The target, a transposase family protein from Limosilactobacillus reuteri: MDNDTRTLLNLTDPHLNFPHHWLKYKTIKKVRLAQISCTLSYTPRACPNCGVINRGQILKYGFYQAKHKYGQFRAQPLMLLVKTQRFQCPDCHTTFNATSYLF

The starting design, a 90-residue minibinder: GNSLFFQFPNLRRFLKNPEDEEILELMTLAFMAKVLRGMSPEQAARKVERNLVRDTGVSPRFIRDFMRELLREYRRHPDLFRRRAARALQ

Predicted structure:
């Protein structure tokens, strides 16, 4: 995704990555919306469940697909399809998801 | 509406289906954002065209034709286009 497009759509979290053909239009319940596909991933600083500092031991643990209504561009409703990175903490044996301030 | 491209008659003609207004406005605003940061209009137009052809399922010919006319319209009225675009990007 072009940086200016990213700004215009208010998709400014740098942890969002956009594949080719990230934009599709769909009609759901007679409403046309713009569906935007992306991946949310980063290296966590710590486990949010136990507080252990990540020194390389927190593992990537598959993805969780989330749908978010994300407001609109002009009058066009936007929906995000976010492939959200999951993690596993070896210290407390829990899992957690990547997060974004955008949703 | 209040779309930047719609304020210019030569660009307005590309709005044949109401559903295309948002993509036309996106192309126009992305182009002007680059120009206002100091990119040449020619480079900005090529970059927006390439990016949207790659990133969307919109007809490449439609994108190219609009970007060509957008570049021409900018060249006809560069100061006016810049002033209106700056307001639209606030």
């Amino acid at each position: 995704m072009d940086n200016d497009t990213r700004t215009l759509l208010n998709l400014t979290d740098p942890h969002l990555n956009f594949p080719h053909h990230w934009l599709k239009y769909k009609t759901i319940k007679k409403v046309r919306l713009a569906q935007i596909s992306c991946t949310l991933s980063y290296t966590p600083r710590a486990c949010p469940n136990c507080g252990v500092i990540n020194r390389g031991q927190i593992l990537k643990y598959g993805f969780y697909q989330a749908k978010h209504k994300y407001g609109q561009f002009r009058a066009q409703p936007l929906m995000l399809l976010v492939k959200t990175q999951r993690f596993q903490c070896p210290d407390c044996h829990t899992t957690f998801n990547a997060t974004s301030y955008l949703f | 509406g209040n779309s930047l491209f719609f304020q210019f008659p030569n660009l307005r003609r590309f709005l044949k289906n109401p559903e295309d207004e948002e993509i036309l406005e996106l192309m126009t605003l992305a182009f002007m954002a680059k120009v206002l940061r100091g990119m040449s209009p020619e480079q900005a137009a090529r970059k927006v065209e390439r990016n949207l052809v790659r990133d969307t399922g919109v007809s490449p010919r439609f994108i190219r034709d609009f970007m060509r006319e957008l570049l021409r319209e900018y060249r006809r009225h560069p100061d006016l286009f810049r002033r209106r675009a700056a307001r639209a990007l606030q």

The site combined an acidic corner (target D2 and D4), a hydrophobic patch (L8, L9 and F73), a loop running into a strand (H20 to Y25), and the arginines R32 and R74. Every structure and binding outcome here came from a computer prediction, and none was measured in the lab.

The binder's second helix laid L26 and L29 on the hydrophobic patch and aimed K34 and R37 at the acidic corner, while its E19, E22 and E25 met target R32, Q76 and R74, respectively. From the third helix, N51 hydrogen-bonded to target D2, and R54 and D55 lay against target H20 and W22. Each step changed the reference, meaning the best design so far.

Step 1, P9→A/R37→D, weakened predicted binding. Binder R37 had formed a salt bridge with target D4, whereas P9, in the first helix, had no consistent contact. The changed binder could not be placed reliably. An acid facing D4 is a plausible cause, but the two changes were not tested separately.

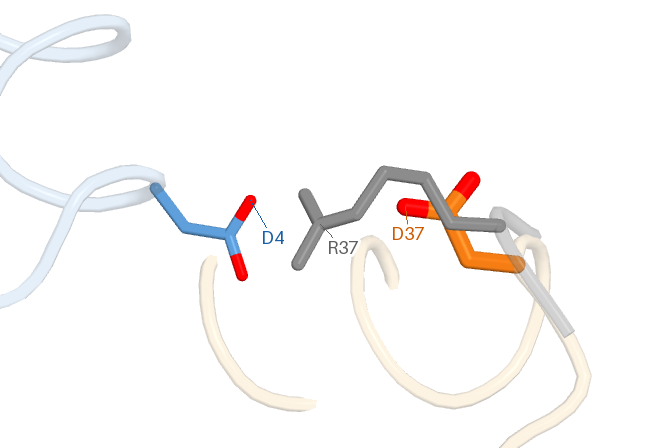
Binder R37→D beside target D4, with the old side chain in gray, the new one in orange and the target in blue. In every panel, a dashed line is a polar contact in that particular model; a bond that most other predictions lack is treated as absent in the text.

In step 2, G57→D left predicted binding about the same. This loop position after the third helix had grazed target H21 and L23. Aspartate also brushed K24 and Y25, and binder T56 gained a backbone hydrogen bond to target H21. These additions brought no clear benefit, so the change was not kept.

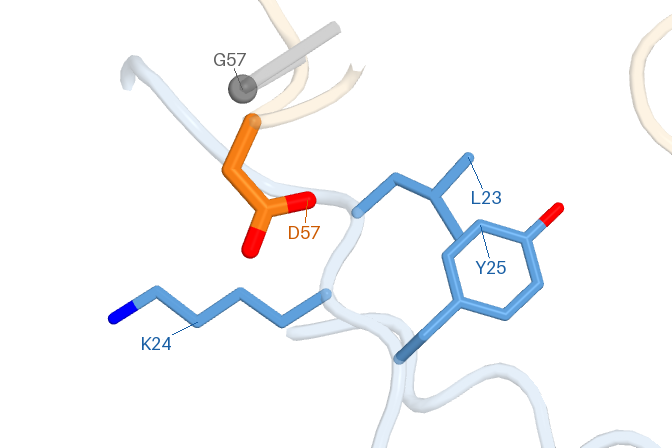
Binder G57→D with target L23, K24 and Y25.

A30→R/N51→L, in step 3, was predicted to diminish binding. Binder A30, in the second helix, had sat just within reach of target D2, D4, T5 and L8, and N51 had hydrogen-bonded to D2. No dependable arrangement of the complex emerged. Arginine may have been too bulky, and a leucine side chain cannot hydrogen-bond, so either could have been responsible.

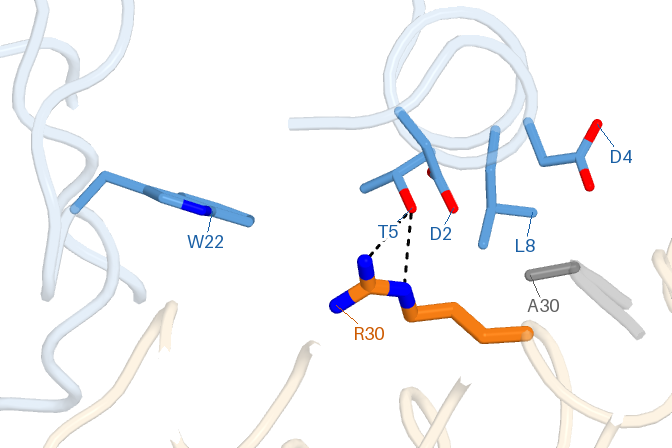
Binder A30→R among target D2, D4, T5, L8 and W22.

Step 4 made K34→N, and predicted binding was weaker. The lysine had formed salt bridges with both target D2 and D4, and without it the binder's placement became uncertain. Asparagine is shorter and neutral, which suggests that this corner needed a positive charge with enough reach.

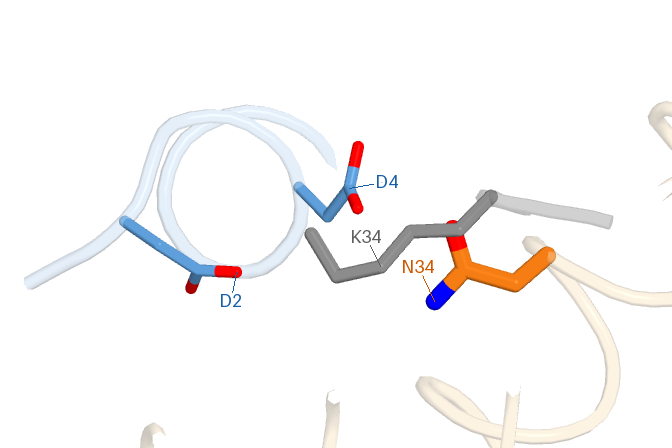
Binder K34→N facing target D2 and D4.

With L29→I in step 5, predicted binding fell. Leucine had rested against target L8, while the isoleucine version had no trustworthy fit. The two are equal in size, but isoleucine branches closer to the backbone, which may have suited the packing or the helix less well.

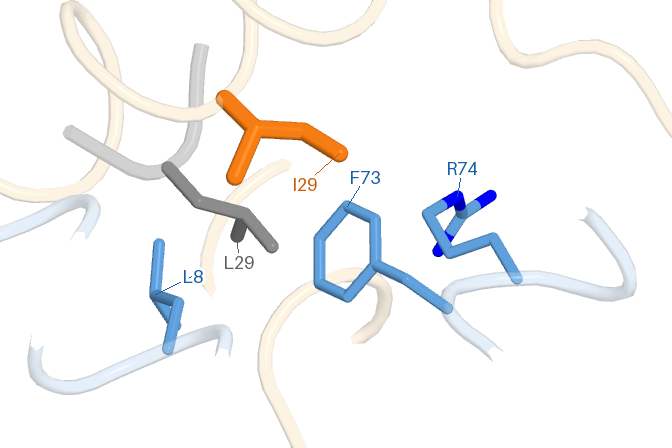
Binder L29→I near target L8, F73 and R74.

Step 6, L52→F, was predicted to boost binding. This third-helix leucine had made no lasting target contact, and phenylalanine only skimmed target D2 and T5. Elsewhere, however, binder E25 gained packing against target F73, binder L26 reached target L9, and binder T56 made a backbone hydrogen bond to target H21. The larger ring may have helped indirectly, by adjusting how the helices sat. This design became the reference.

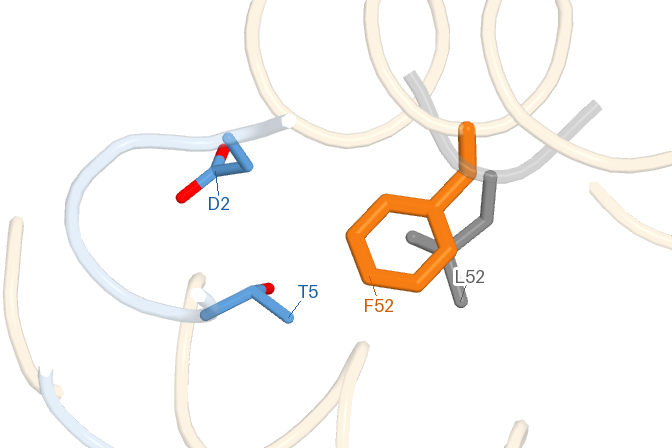
Binder L52→F beside target D2 and T5.

In step 7, E22→R made little difference to predicted binding. Glutamate had leaned on target Q76. Arginine kept that contact, added target Y25 and hydrogen-bonded to the backbone of R74, but also brought its positive charge close to R74's own. That repulsion, along with binder E25's lost contact with target F73, may have offset the gains. The reference stood.

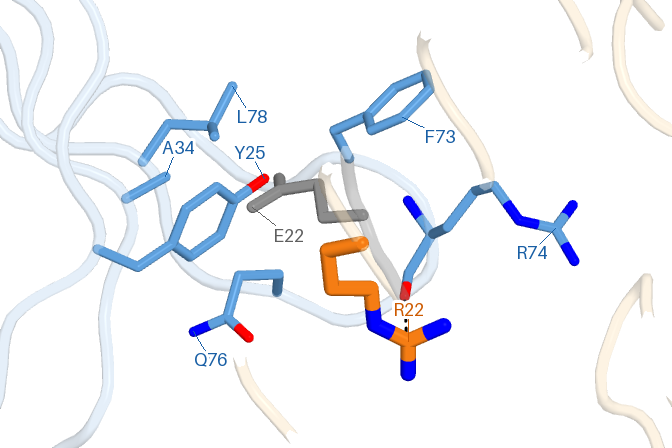
Binder E22→R with target residues including Y25, R74 and Q76.

Step 8 paired E19→D/G57→S and gave weaker predicted binding. Binder D19 stayed against target R32, with a salt bridge in place of a backbone hydrogen bond. Serine lost the backbone hydrogen bond that G57 made to target H21 in the reference, and binder L29 came away from target F73. The new salt bridge apparently did not cover the losses, though neither change could be blamed alone.

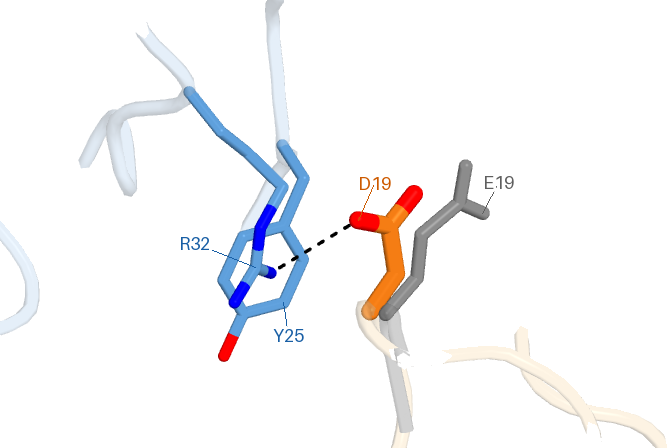
Binder E19→D next to target Y25 and R32.

R37→H/A88→D, in step 9, was predicted to diminish binding sharply. Binder R37 had paired with target D4, and A88, in the fifth helix, had lightly touched target R74. The new complex was too uncertain to read. A mostly neutral histidine would be a poor partner for D4, but the aspartate may also have contributed.

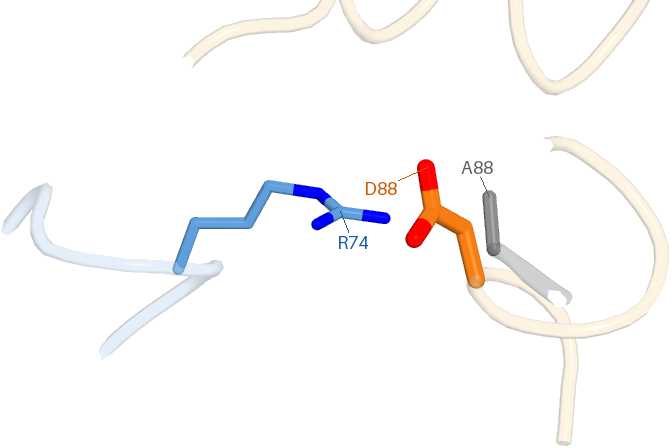
Binder A88→D near target R74.

Step 10 introduced D55→L, which weakened predicted binding. Aspartate had nestled against target W22 and hydrogen-bonded to the backbone of M1, while its own backbone paired with H21 and W22. Leucine lay against target L23 and Y25 instead, and binder E25 and L29 both lost target F73. Hydrophobic contact seemed a poor substitute for the polar network.

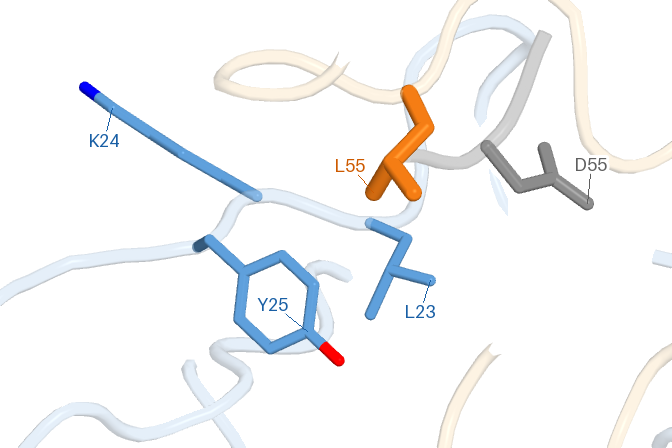
Binder D55→L with target L23, K24 and Y25, the old binder overlaid on the new pose.

In step 11, I23→L/G57→D made predicted binding stronger. In the second helix, binder I23 had only grazed target L23 and Y25, whereas leucine packed against the Y25 ring. Position 57 gave up its backbone hydrogen bond to target H21, while binder D55 gained one to target L23. The neutral result for G57→D in step 2 hints that the leucine mattered, but that test lacked F52, so the credit remained uncertain. Both changes joined the reference.

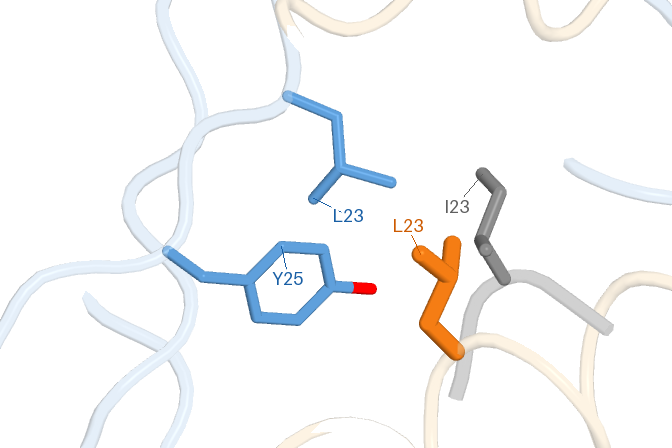
Binder I23→L alongside target L23 and Y25.

After E25→R in step 12, predicted binding was far weaker. Glutamate had lain against target R74 in a salt bridge, while arginine managed only a glancing contact with target F73. Binder E22 and L26 also lost their respective contacts with target Q76 and L8. Reversing the charge probably turned attraction into repulsion and loosened this stretch of the interface.

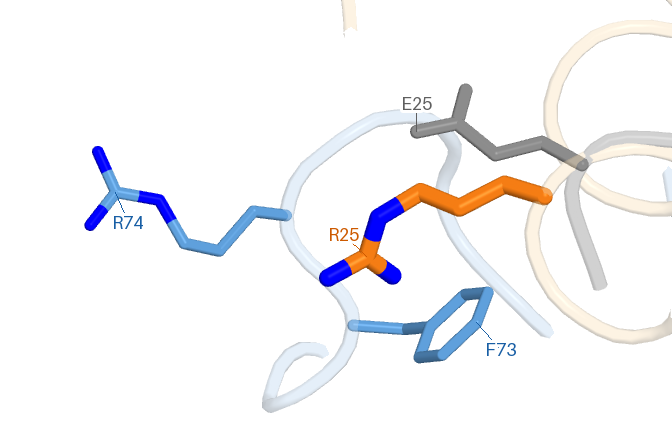
Binder E25→R by target F73 and R74.

Step 13, E19→F/R54→F, was predicted to diminish binding. Binder F19 still touched target R32 but could not keep the reference's salt bridge. Binder R54 had rested on target H20 and paired backbones with H21, whereas F54 sat against target L23 and Y25. Binder D55 also lost its hydrogen bonds to target W22. Either ring may have cost more in polar contacts than it returned in packing.

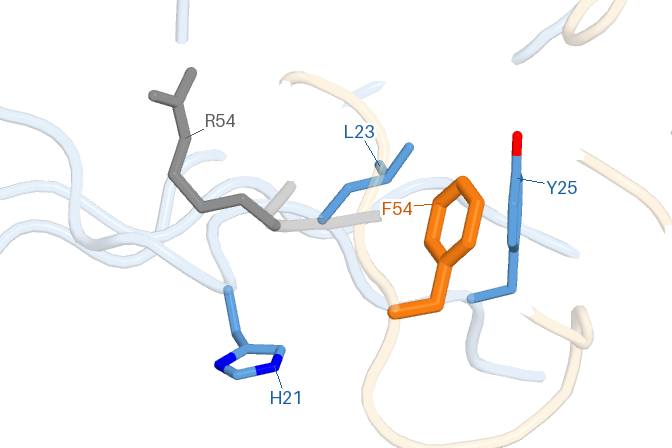
Binder R54→F with target H21, L23 and Y25, the old binder superimposed on the new pose.

E22→P, in step 14, strengthened predicted binding. Proline kept glutamate's contact with target Q76 and added Y25. Arginine had reached both without benefit, so proline's advantage may have lain in doing so with no positive charge near target R74. Its rigid ring is also often tolerated near the start of a helix. P22 was carried into the reference.

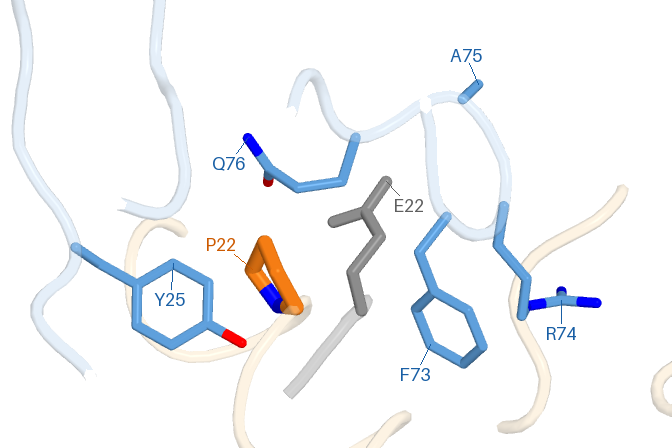
Binder E22→P with target Y25 and F73 through Q76.

Step 15 made D55→N, and predicted binding dropped steeply. Asparagine kept the packing and backbone pairing with target W22, but lost the other hydrogen bond to W22 and the backbone link to target L23. Binder P22 and L29 also slipped off target Y25 and F73. Since the two side chains have nearly the same shape, the carboxylate itself seemed to matter, consistent with the leucine result.

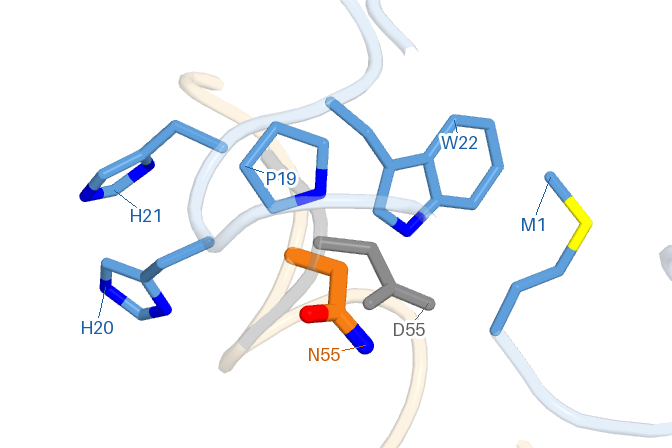
Binder D55→N with target M1 and P19 through W22.

In step 16, S3→L left predicted binding essentially unchanged. Neither residue, in the binder's opening loop, held a contact with the target. A backbone hydrogen bond to target R74 passed from binder N2 to A88, and binder P22 and L89 lost their packing against target Y25 and L8. The contacts did not explain why those losses cost so little. The change was not kept.

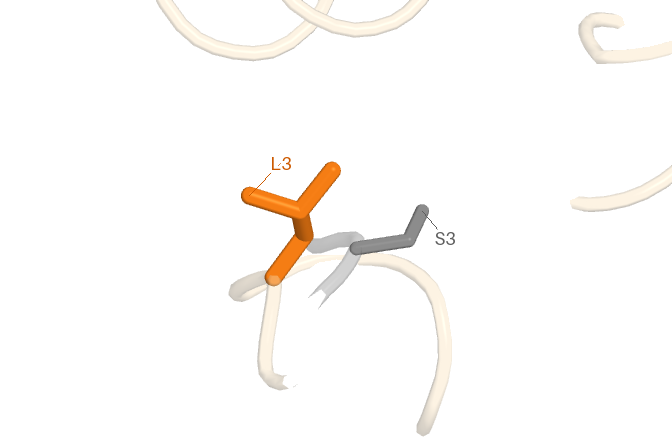
Binder S3→L, with no target residue close enough to draw.

The best design was the step 14 reference, carrying E22→P/I23→L/L52→F/G57→D. Its interface was modelled with confidence, and its predicted binding was far stronger than the starting design's.

Its sequence: GNSLFFQFPNLRRFLKNPEDEPLLELMTLAFMAKVLRGMSPEQAARKVERNFVRDTDVSPRFIRDFMRELLREYRRHPDLFRRRAARALQ

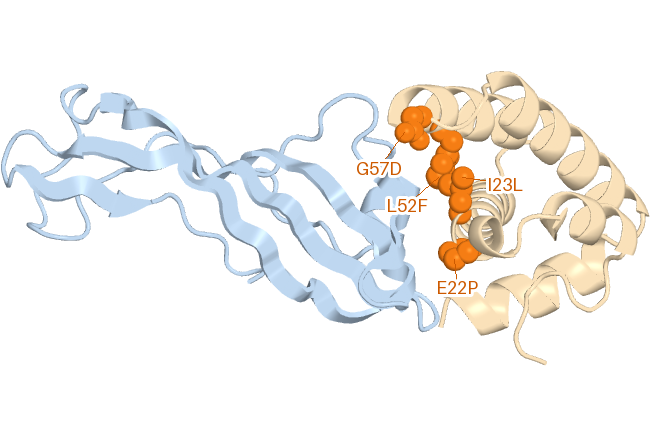
The final complex, with the target in pale blue, the binder in pale orange and the side chains that differ from the start as orange spheres.

Against this target, the predictions favored a helix with a hydrophobic middle and complementary charges on either side. Binder L26 and L29 covered the patch of target L8, L9 and F73. Long, positive side chains at 34 and 37 met the acidic corner, and glutamates at 19 and 25 paired with target R32 and R74. Nonpolar P22 and L23 added packing against target Y25.

Beyond that helix, they favored an aromatic residue at binder position 52, despite its faint direct contact, and aspartate specifically at 55, where binder residues 54 to 56 hydrogen-bonded along target H21 to L23. The best design also retained a small A30 and a polar N51, though these were only changed together.

The changes to avoid, by these predictions, were a positive charge at binder position 25, loss of positive charge facing the acidic corner, and hydrophobic replacements within the hydrogen-bonded stretch. Even look-alike swaps deserved caution, since L29→I and D55→N both weakened predicted binding.